# Recognition of V.HpaIIP by a helical minibinder

V.HpaIIP is a type II nicking enzyme, a protein that cuts one strand of double-stranded DNA. The site considered here lay on its helices, where nonpolar side chains sat among lysines and glutamates.

Target sequence: MDKLTPEQRKKCMKASSKNKGTKPELLLAKYLWALGLRYRKNDRSIFGTPDLSFKRYKIAIFIDGEFWHGKDWDIRKYDIKSNKDFWISKIEHNMNRDKKVNDYLISNGWVIFRFWGKDVLKNPEKFSLEIQKAIYERCVR

Starting minibinder, 67 residues: MKKSSEATRIRLRLKRRILEIVRAGPDSDSSDGSQYPYLVSLFGSPEAAERFARRQIRRLEAAIARA

Structure prediction before any mutation:
């Protein structure tokens, strides 16, 4: 293990991290699998490293945690109680990065899905069928 | 719950959702990004989509009942 080449070590770490994912990511992936849709996970060749992707169809999927990605930020910003400046700075940085990723991918012909993890947990079949529809639409040109 | 049983239950939820969309019709407000025209196009008609979903639901329910 300690004597792996840099490339082998990178490959090994990549496989190890692939065994982990957030609960909503893993759930949605199971639904996509049941539909026969062949996704990639955490593909670093795609700007922004989408949680799930279909590179052939240029579909990128991000499953966001509400706190880290600033859901209802115009309200929740004022509810932060401790370390306010630190957390505001960190969350707004993430939101700005999300915008940059979206703008870049859209300008390169990608369709982007950003789903809240809690929403995916509630209704995974809804989101999986939306993705299937998007694939179908890009197949039927 | 067994792995194959989970996959069967997931497939059942998907087929029930398809049936729900088809039965709600083209004017349903629940169809943001509208799934109805996509499903009709995929199966050729709303009647064909419903027949497919109902048949698959029966098969999947029977499989779960045997598990």
């Amino acid at each position: 293990m300690d004597k792996l080449t840099p490339e082998q070590r990178k490959k090994c770490m990549k496989a190890s991290s692939k065994n982990k994912g957030t609960k909503p990511e893993l759930l949605l992936a199971k639904y996509l699998w049941a539909l026969g849709l062949r996704y990639r996970k955490n593909d670093r060749s795609i700007f922004g490293t989408p949680d799930l992707s279909f590179k052939r169809y240029k579909i990128a999927i991000f499953i966001d945690g509400e706190f880290w990605h600033g859901k209802d930020w115009d309200i929740r910003k004022y509810d932060i109680k401790s370390n306010k400046d630190f957390w505001i700075s960190k969350i707004e940085h993430n939101m700005n990065r999300d915008k940059k990723v979206n703008d870049y991918l859209i300008s390169n012909g990608w369709v982007i899905f950003r789903f809240w993890g809690k929403d995916v947990l509630k209704n995974p079949e809804k989101f999986s069928l939306e993705i299937q529809k998007a694939i179908y639409e890009r197949c039927v040109r | 719950m067994k792995k194959s049983s989970e996959a069967t239950r997931i497939r059942l939820r998907l087929k029930r959702r398809i049936l729900e969309i088809v039965r709600a019709g083209p004017d349903s407000d629940s169809s943001d990004g509208s799934q109805y025209p996509y499903l009709v196009s995929l199966f050729g008609s709303p009647e064909a989509a419903e027949r497919f979903a109902r048949r698959q639901i029966r098969r999947l329910e029977a499989a779960i009942a045997r598990a």

The site comprised two stretches of the target, Lys30 to Leu35 and Glu125 to Tyr136. The binder's first helix lay across both, reaching from target Lys30 and Tyr31 to Glu125 and Leu129, while its second helix met target Leu129, Gln132, Lys133 and Tyr136.

Each design was made from the best one so far, called the incumbent, and compared with it. All structures and outcomes were computed predictions, and none was tested by experiment.

## Side chains facing the target

In one design, binder glutamine 35 and leucine 42 were both changed to serine. Gln35, on the second helix, had hydrogen-bonded to the backbone of target Leu129 and rested against Leu129 and Lys133, while Leu42 had only grazed target Tyr136. Predicted affinity for the double variant went down, and the incumbent stayed. No reliable bound arrangement emerged. The short serines may have failed to reach the target, but the loss could not be assigned to either one.

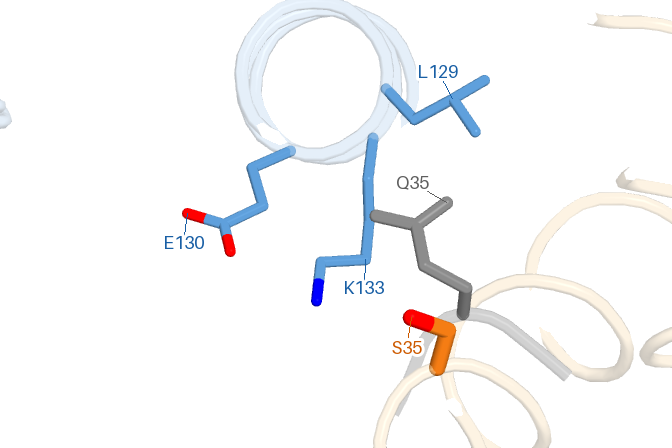
Binder glutamine 35 to serine beside target Leu129, Glu130 and Lys133, with the old side chain gray, the new one orange and the target's residues blue. Each close-up shows one of several predicted models, with close polar atoms joined by dashes; the text follows the consensus of the predictions, so the two can differ.

The next design combined arginine 13 to lysine with tyrosine 38 to proline. On the binder's first helix, Arg13 had lain against target Tyr31, hydrogen-bonded to it and formed a salt bridge with Glu125. On the second, Tyr38 had hydrogen-bonded to target Gln132 and touched Gln132, Lys133 and Tyr136. What happened to modelled binding was that it fell, and the binder could not be placed with confidence. Proline removes the aromatic ring and tends to disrupt a helix, a plausible cause, although this design did not separate the replacements.

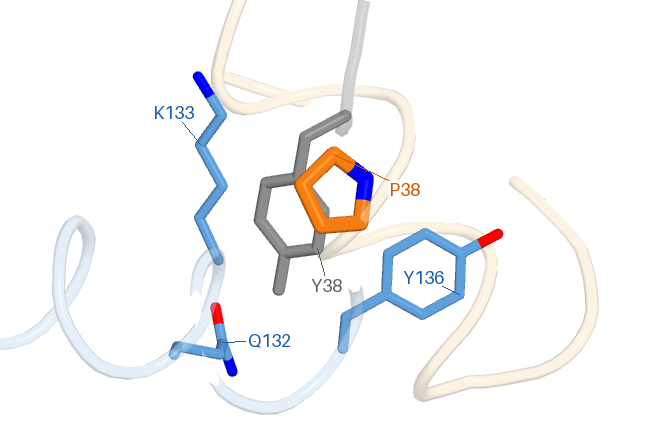
Binder tyrosine 38 to proline, with target Gln132, Lys133 and Tyr136.

Isoleucine 10 to methionine altered a first-helix residue that had nestled against target Lys30 and Tyr31. For predicted binding, the replacement was detrimental. With no dependable complex, contacts could not explain the result; perhaps the flexible methionine filled the space less well than the compact, branched isoleucine.

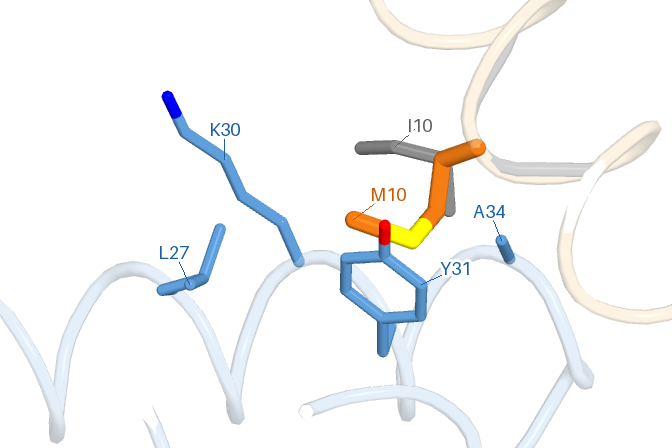
Binder isoleucine 10 to methionine, laid onto the earlier design's pose, with target Leu27, Lys30, Tyr31 and Ala34.

Arginine 13 to lysine was then made alone, at the binder position that had engaged target Tyr31 and Glu125. The prediction marked it as probably a neutral change, and the incumbent was retained. Lys13 merely brushed Tyr31, with neither the hydrogen bond nor the salt bridge. Those interactions therefore seemed to contribute little, which pointed to Pro38 as the likelier cause of the earlier pair's loss.

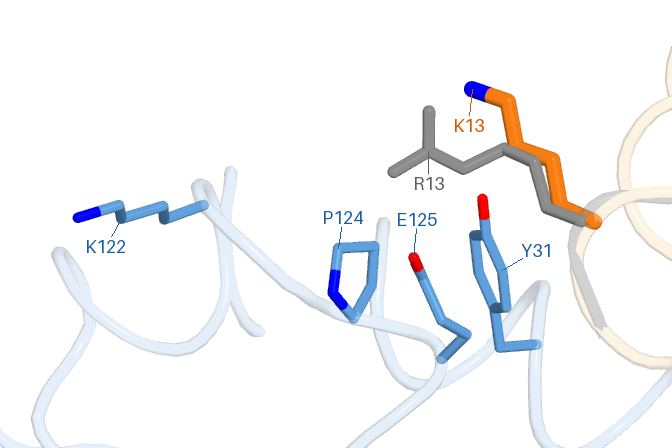
Binder arginine 13 to lysine, with target Tyr31, Lys122, Pro124 and Glu125.

## The second helix at target Lys133 and Tyr136

Tyrosine 38 to glutamine exchanged the binder's ring, which had lain against target Gln132, Lys133 and Tyr136, for a flexible amide. In this variant, computed recognition of the target was poorer, and no well-defined complex was obtained. Glutamine can form hydrogen bonds and suits a helix, so the missing ring was the likely problem.

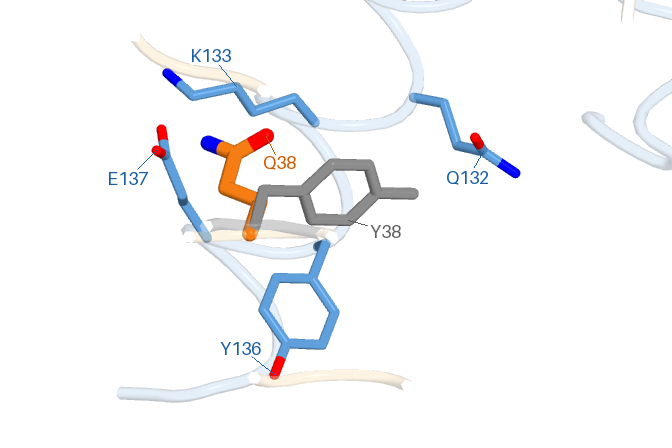
Binder tyrosine 38 to glutamine, laid onto the earlier design's pose, with target Gln132, Lys133, Tyr136 and Glu137.

Tyrosine 38 to phenylalanine removed only the hydroxyl from the residue that had hydrogen-bonded to target Gln132. With this replacement, the binder's predicted hold tightened greatly, and the design became the incumbent. Phe38 stayed against target Lys133 and Tyr136 but no longer contacted Gln132. The lysine's hydrocarbon stem and the tyrosine's ring apparently suited a nonpolar aromatic partner. A hydroxyl must shed water to enter an interface, and here its hydrogen bond may not have repaid that cost.

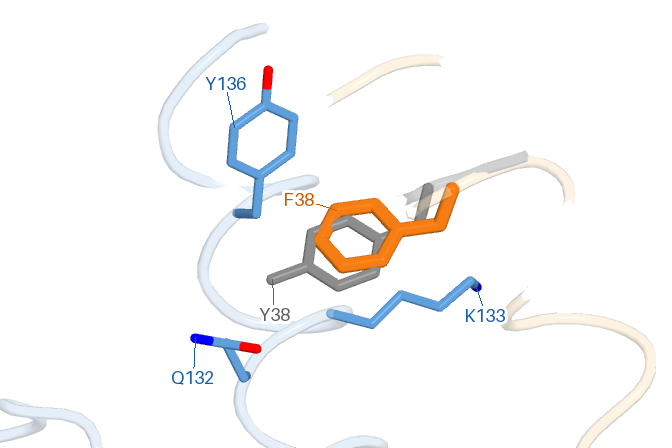
Binder tyrosine 38 to phenylalanine, with target Gln132, Lys133 and Tyr136.

## The margins of the interface

Alanine 7 to leucine enlarged a residue early in the binder's first helix that had made no lasting contact with the target. Predicted affinity went up, and Leu7 joined Phe38 in the incumbent. The leucine reached target Trp33 and Ala34, and elsewhere binder Arg13 settled against target Glu125. The gain probably came from covering nonpolar surface beyond the reach of alanine.

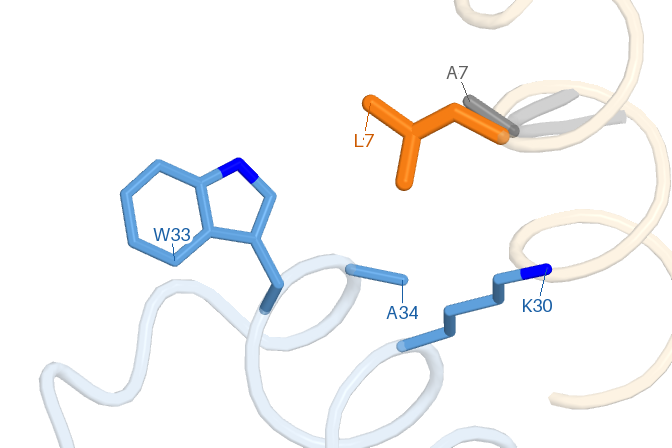
Binder alanine 7 to leucine, with target Lys30, Trp33 and Ala34.

Serine 30 to proline changed a second-helix position with no persistent target contact. Modelled binding stayed put, and the replacement was not kept. Pro30 also remained clear of the target, and the binder's backbone seemed to tolerate its rigid ring there.

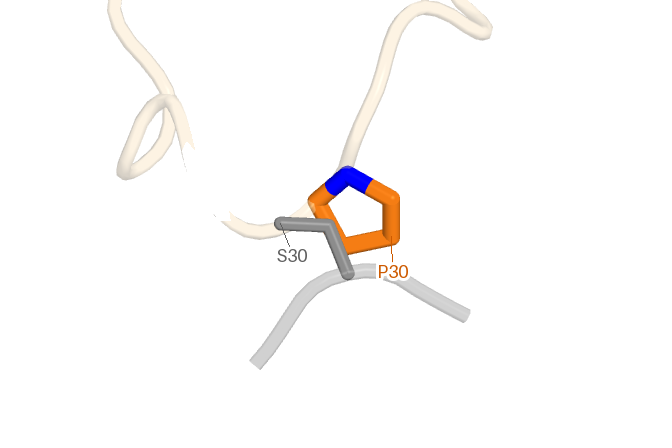
Binder serine 30 to proline, with no target residue near enough to be drawn.

Leucine 7 to phenylalanine put an aromatic ring where the binder's leucine had met target Trp33 and Ala34. For predicted binding, this was strongly detrimental, and Leu7 stayed. No trustworthy bound structure was available, but the series suggested a size preference: alanine fell short, leucine fitted, and phenylalanine was perhaps too bulky or rigid.

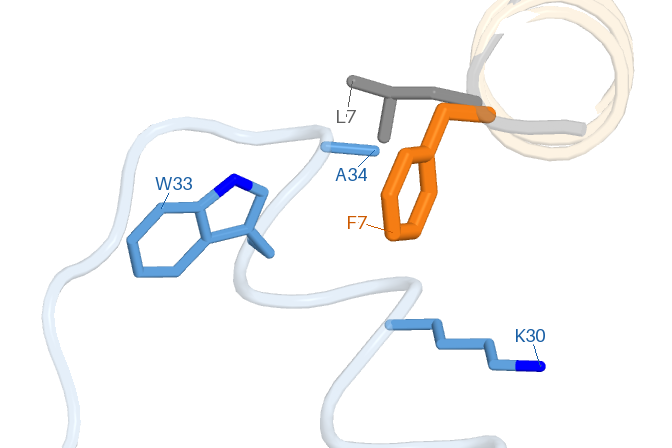
Binder leucine 7 to phenylalanine, laid onto the earlier design's pose, with target Lys30, Trp33 and Ala34.

Glycine 33 to alanine added a methyl group to the binder's second helix, at a position without a regular partner on the target. The change was computed to be probably neutral and was not carried forward. Ala33 found no partner either, and alanine's greater preference for helices brought no evident benefit.

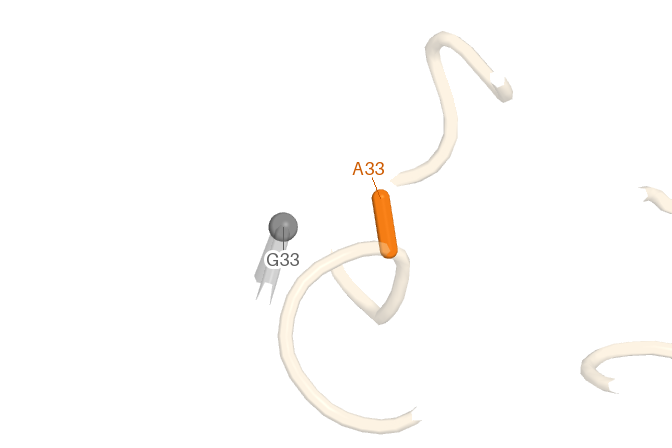
Binder glycine 33 to alanine, with no target residue near enough to be drawn.

## Polar contacts along both helices

Arginine 11 to alanine was paired with phenylalanine 38 to tyrosine. Binder Arg11, on the first helix, had leaned on target Ala34 and hydrogen-bonded to its backbone, while Phe38 had touched target Lys133 and Tyr136. In this variant, predicted recognition was far poorer, and the incumbent stood.

Ala11 made no lasting contact, and binder Ile10 lost a contact it had by then acquired with target Ala34. Tyr38 recovered its hydrogen bond and packing with target Gln132, binder Gln35 touched target Lys133, and binder Ser41 hydrogen-bonded to target Tyr136. These added contacts evidently did not compensate. The earlier comparison at position 38 suggested that tyrosine could explain much of the loss, leaving the share of Arg11 uncertain.

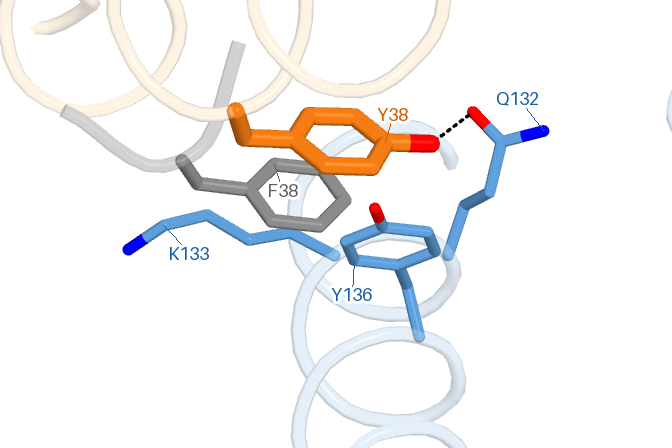
Binder phenylalanine 38 to tyrosine, with target Gln132, Lys133 and Tyr136.

Glutamate 6 to tryptophan replaced a first-helix residue that had lain along target Lys30 and formed a salt bridge with it. The binder's modelled hold loosened sharply, so Glu6 was retained. Trp6 still touched Lys30 but could not pair with its charge, and binder Arg13 drew away from target Glu125. A large neutral surface appeared to be a poor substitute for a complementary charge.

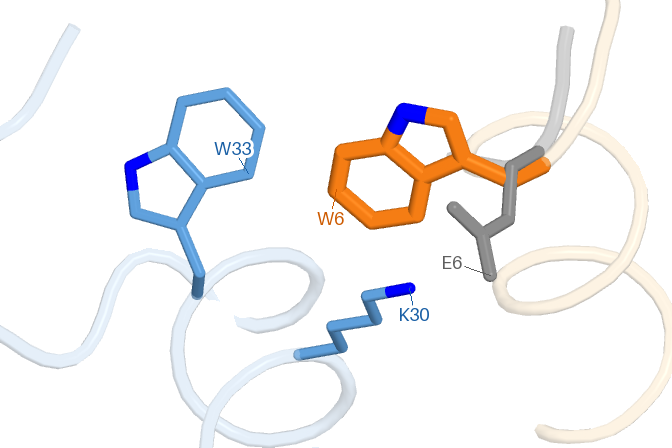
Binder glutamate 6 to tryptophan, with target Lys30 and Trp33.

Serine 30 to proline was next combined with proline 37 to arginine. Neither of these second-helix residues had been in steady contact with the target. Predicted affinity rose, and both replacements passed into the incumbent. The new side chains also stayed off the target, but binder Ser34 gained a hydrogen bond to target Lys133. Because Pro30 alone had been neutral, the benefit probably required the change at 37, by itself or together with Pro30. Removing a proline there may have let the helix present Ser34 and Phe38 more favorably.

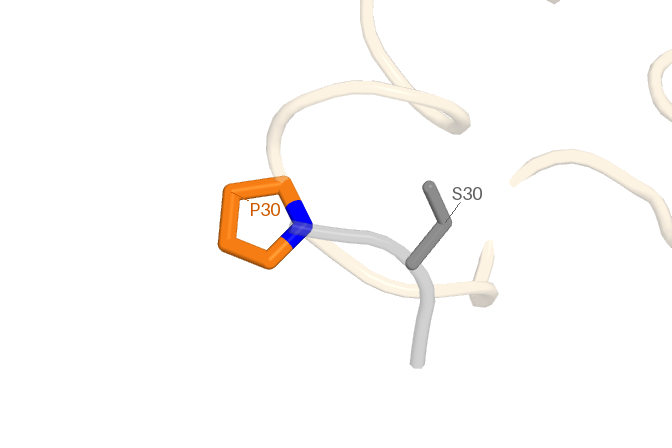
Binder serine 30 to proline, with the old binder laid onto the new pose and no target residue near enough to be drawn.

## Around target Tyr31 and Leu129

Isoleucine 10 to proline altered the binder residue that now rested on target Lys30, Tyr31 and Ala34. Expected binding fell steeply, and no convincing complex was found. Proline lacks the backbone amide hydrogen used in helical bonding, so it probably distorted the first helix as well as removing the isoleucine's contacts.

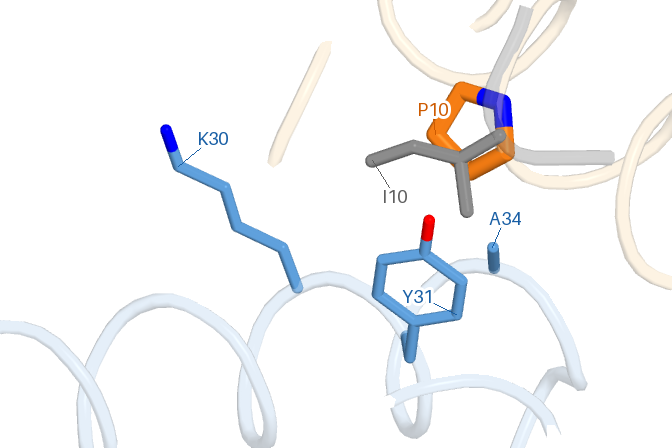
Binder isoleucine 10 to proline, laid onto the earlier design's pose, with target Lys30, Tyr31 and Ala34.

Serine 31 to glutamate was made together with glutamine 35 to serine, both on the second helix. Binder Ser31 had skimmed target Lys126 and Glu130, while Gln35 had touched target Leu129 and hydrogen-bonded to its backbone. For computed binding, the pair was highly detrimental and was not kept. Neither new residue held a target contact, although binder Phe38 now met target Gln132 and binder Ser41 hydrogen-bonded to target Tyr136. Both designs containing Ser35 had thus fared worse, but neither isolated it, and repulsion between Glu31 and target Glu130 was also possible.

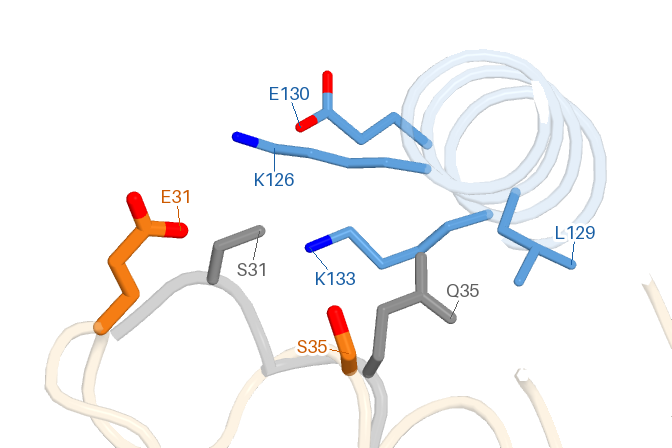
Binder glutamine 35 to serine and serine 31 to glutamate, with target Lys126, Leu129, Glu130 and Lys133.

Leucine 14 to isoleucine moved the branch point of a first-helix side chain that had sat among target Tyr31, Leu35, Glu125 and Leu129. By prediction this was probably a neutral change, and the incumbent kept Leu14. Ile14 preserved all those contacts except Glu125, which presumably sufficed. Binder Arg13 also left Glu125, and binder Gln35 lost its hydrogen bond to the Leu129 backbone, so neither interaction seemed essential by itself.

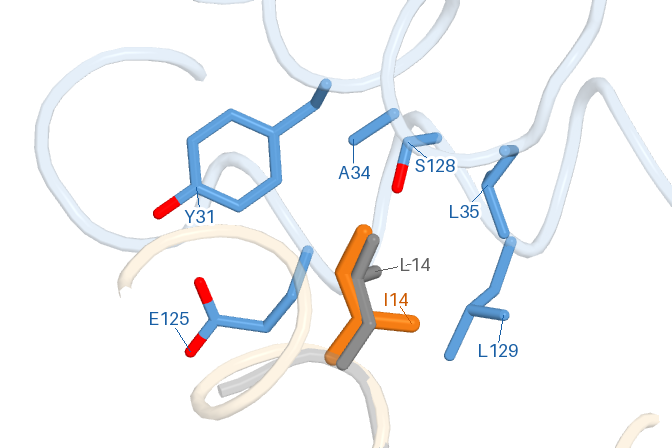
Binder leucine 14 to isoleucine, with target residues including Tyr31, Leu35, Glu125 and Leu129.

## The interface as a whole

The best design carried alanine 7 to leucine, serine 30 to proline, proline 37 to arginine and tyrosine 38 to phenylalanine. It was predicted to bind far better than the starting design, and its interface was modelled with confidence.

Final sequence: MKKSSELTRIRLRLKRRILEIVRAGPDSDPSDGSQYRFLVSLFGSPEAAERFARRQIRRLEAAIARA

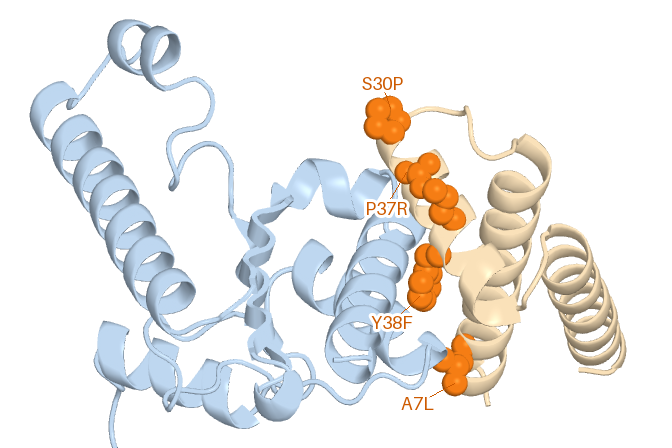
The whole final complex, with the target pale blue, the binder pale orange and the side chains that differ from the start as orange spheres.

On the binder's first helix, the predictions favored a ridge of aliphatic side chains: leucine at 7 against target Trp33 and Ala34, isoleucine at 10 against Lys30, Tyr31 and Ala34, and leucine or isoleucine at 14 against Tyr31, Leu35 and Leu129. Beside this ridge they favored glutamate at 6, paired with target Lys30, while position 13 accepted arginine or lysine. Binder Arg11, Arg17 and Ile18 also contacted the target, but their individual worth was not established.

On the second helix, the clearest preference was for phenylalanine at 38, against target Lys133 and Tyr136. The predictions also favored arginine over proline at 37, in the presence of Pro30, and, less certainly, keeping Gln35 against target Leu129. They argued against methionine or proline at 10, phenylalanine at 7, tryptophan at 6, and tyrosine, glutamine or probably proline at 38. Overall, they rewarded well-fitted nonpolar side chains and the charge pair at target Lys30 more consistently than additional hydrogen bonds.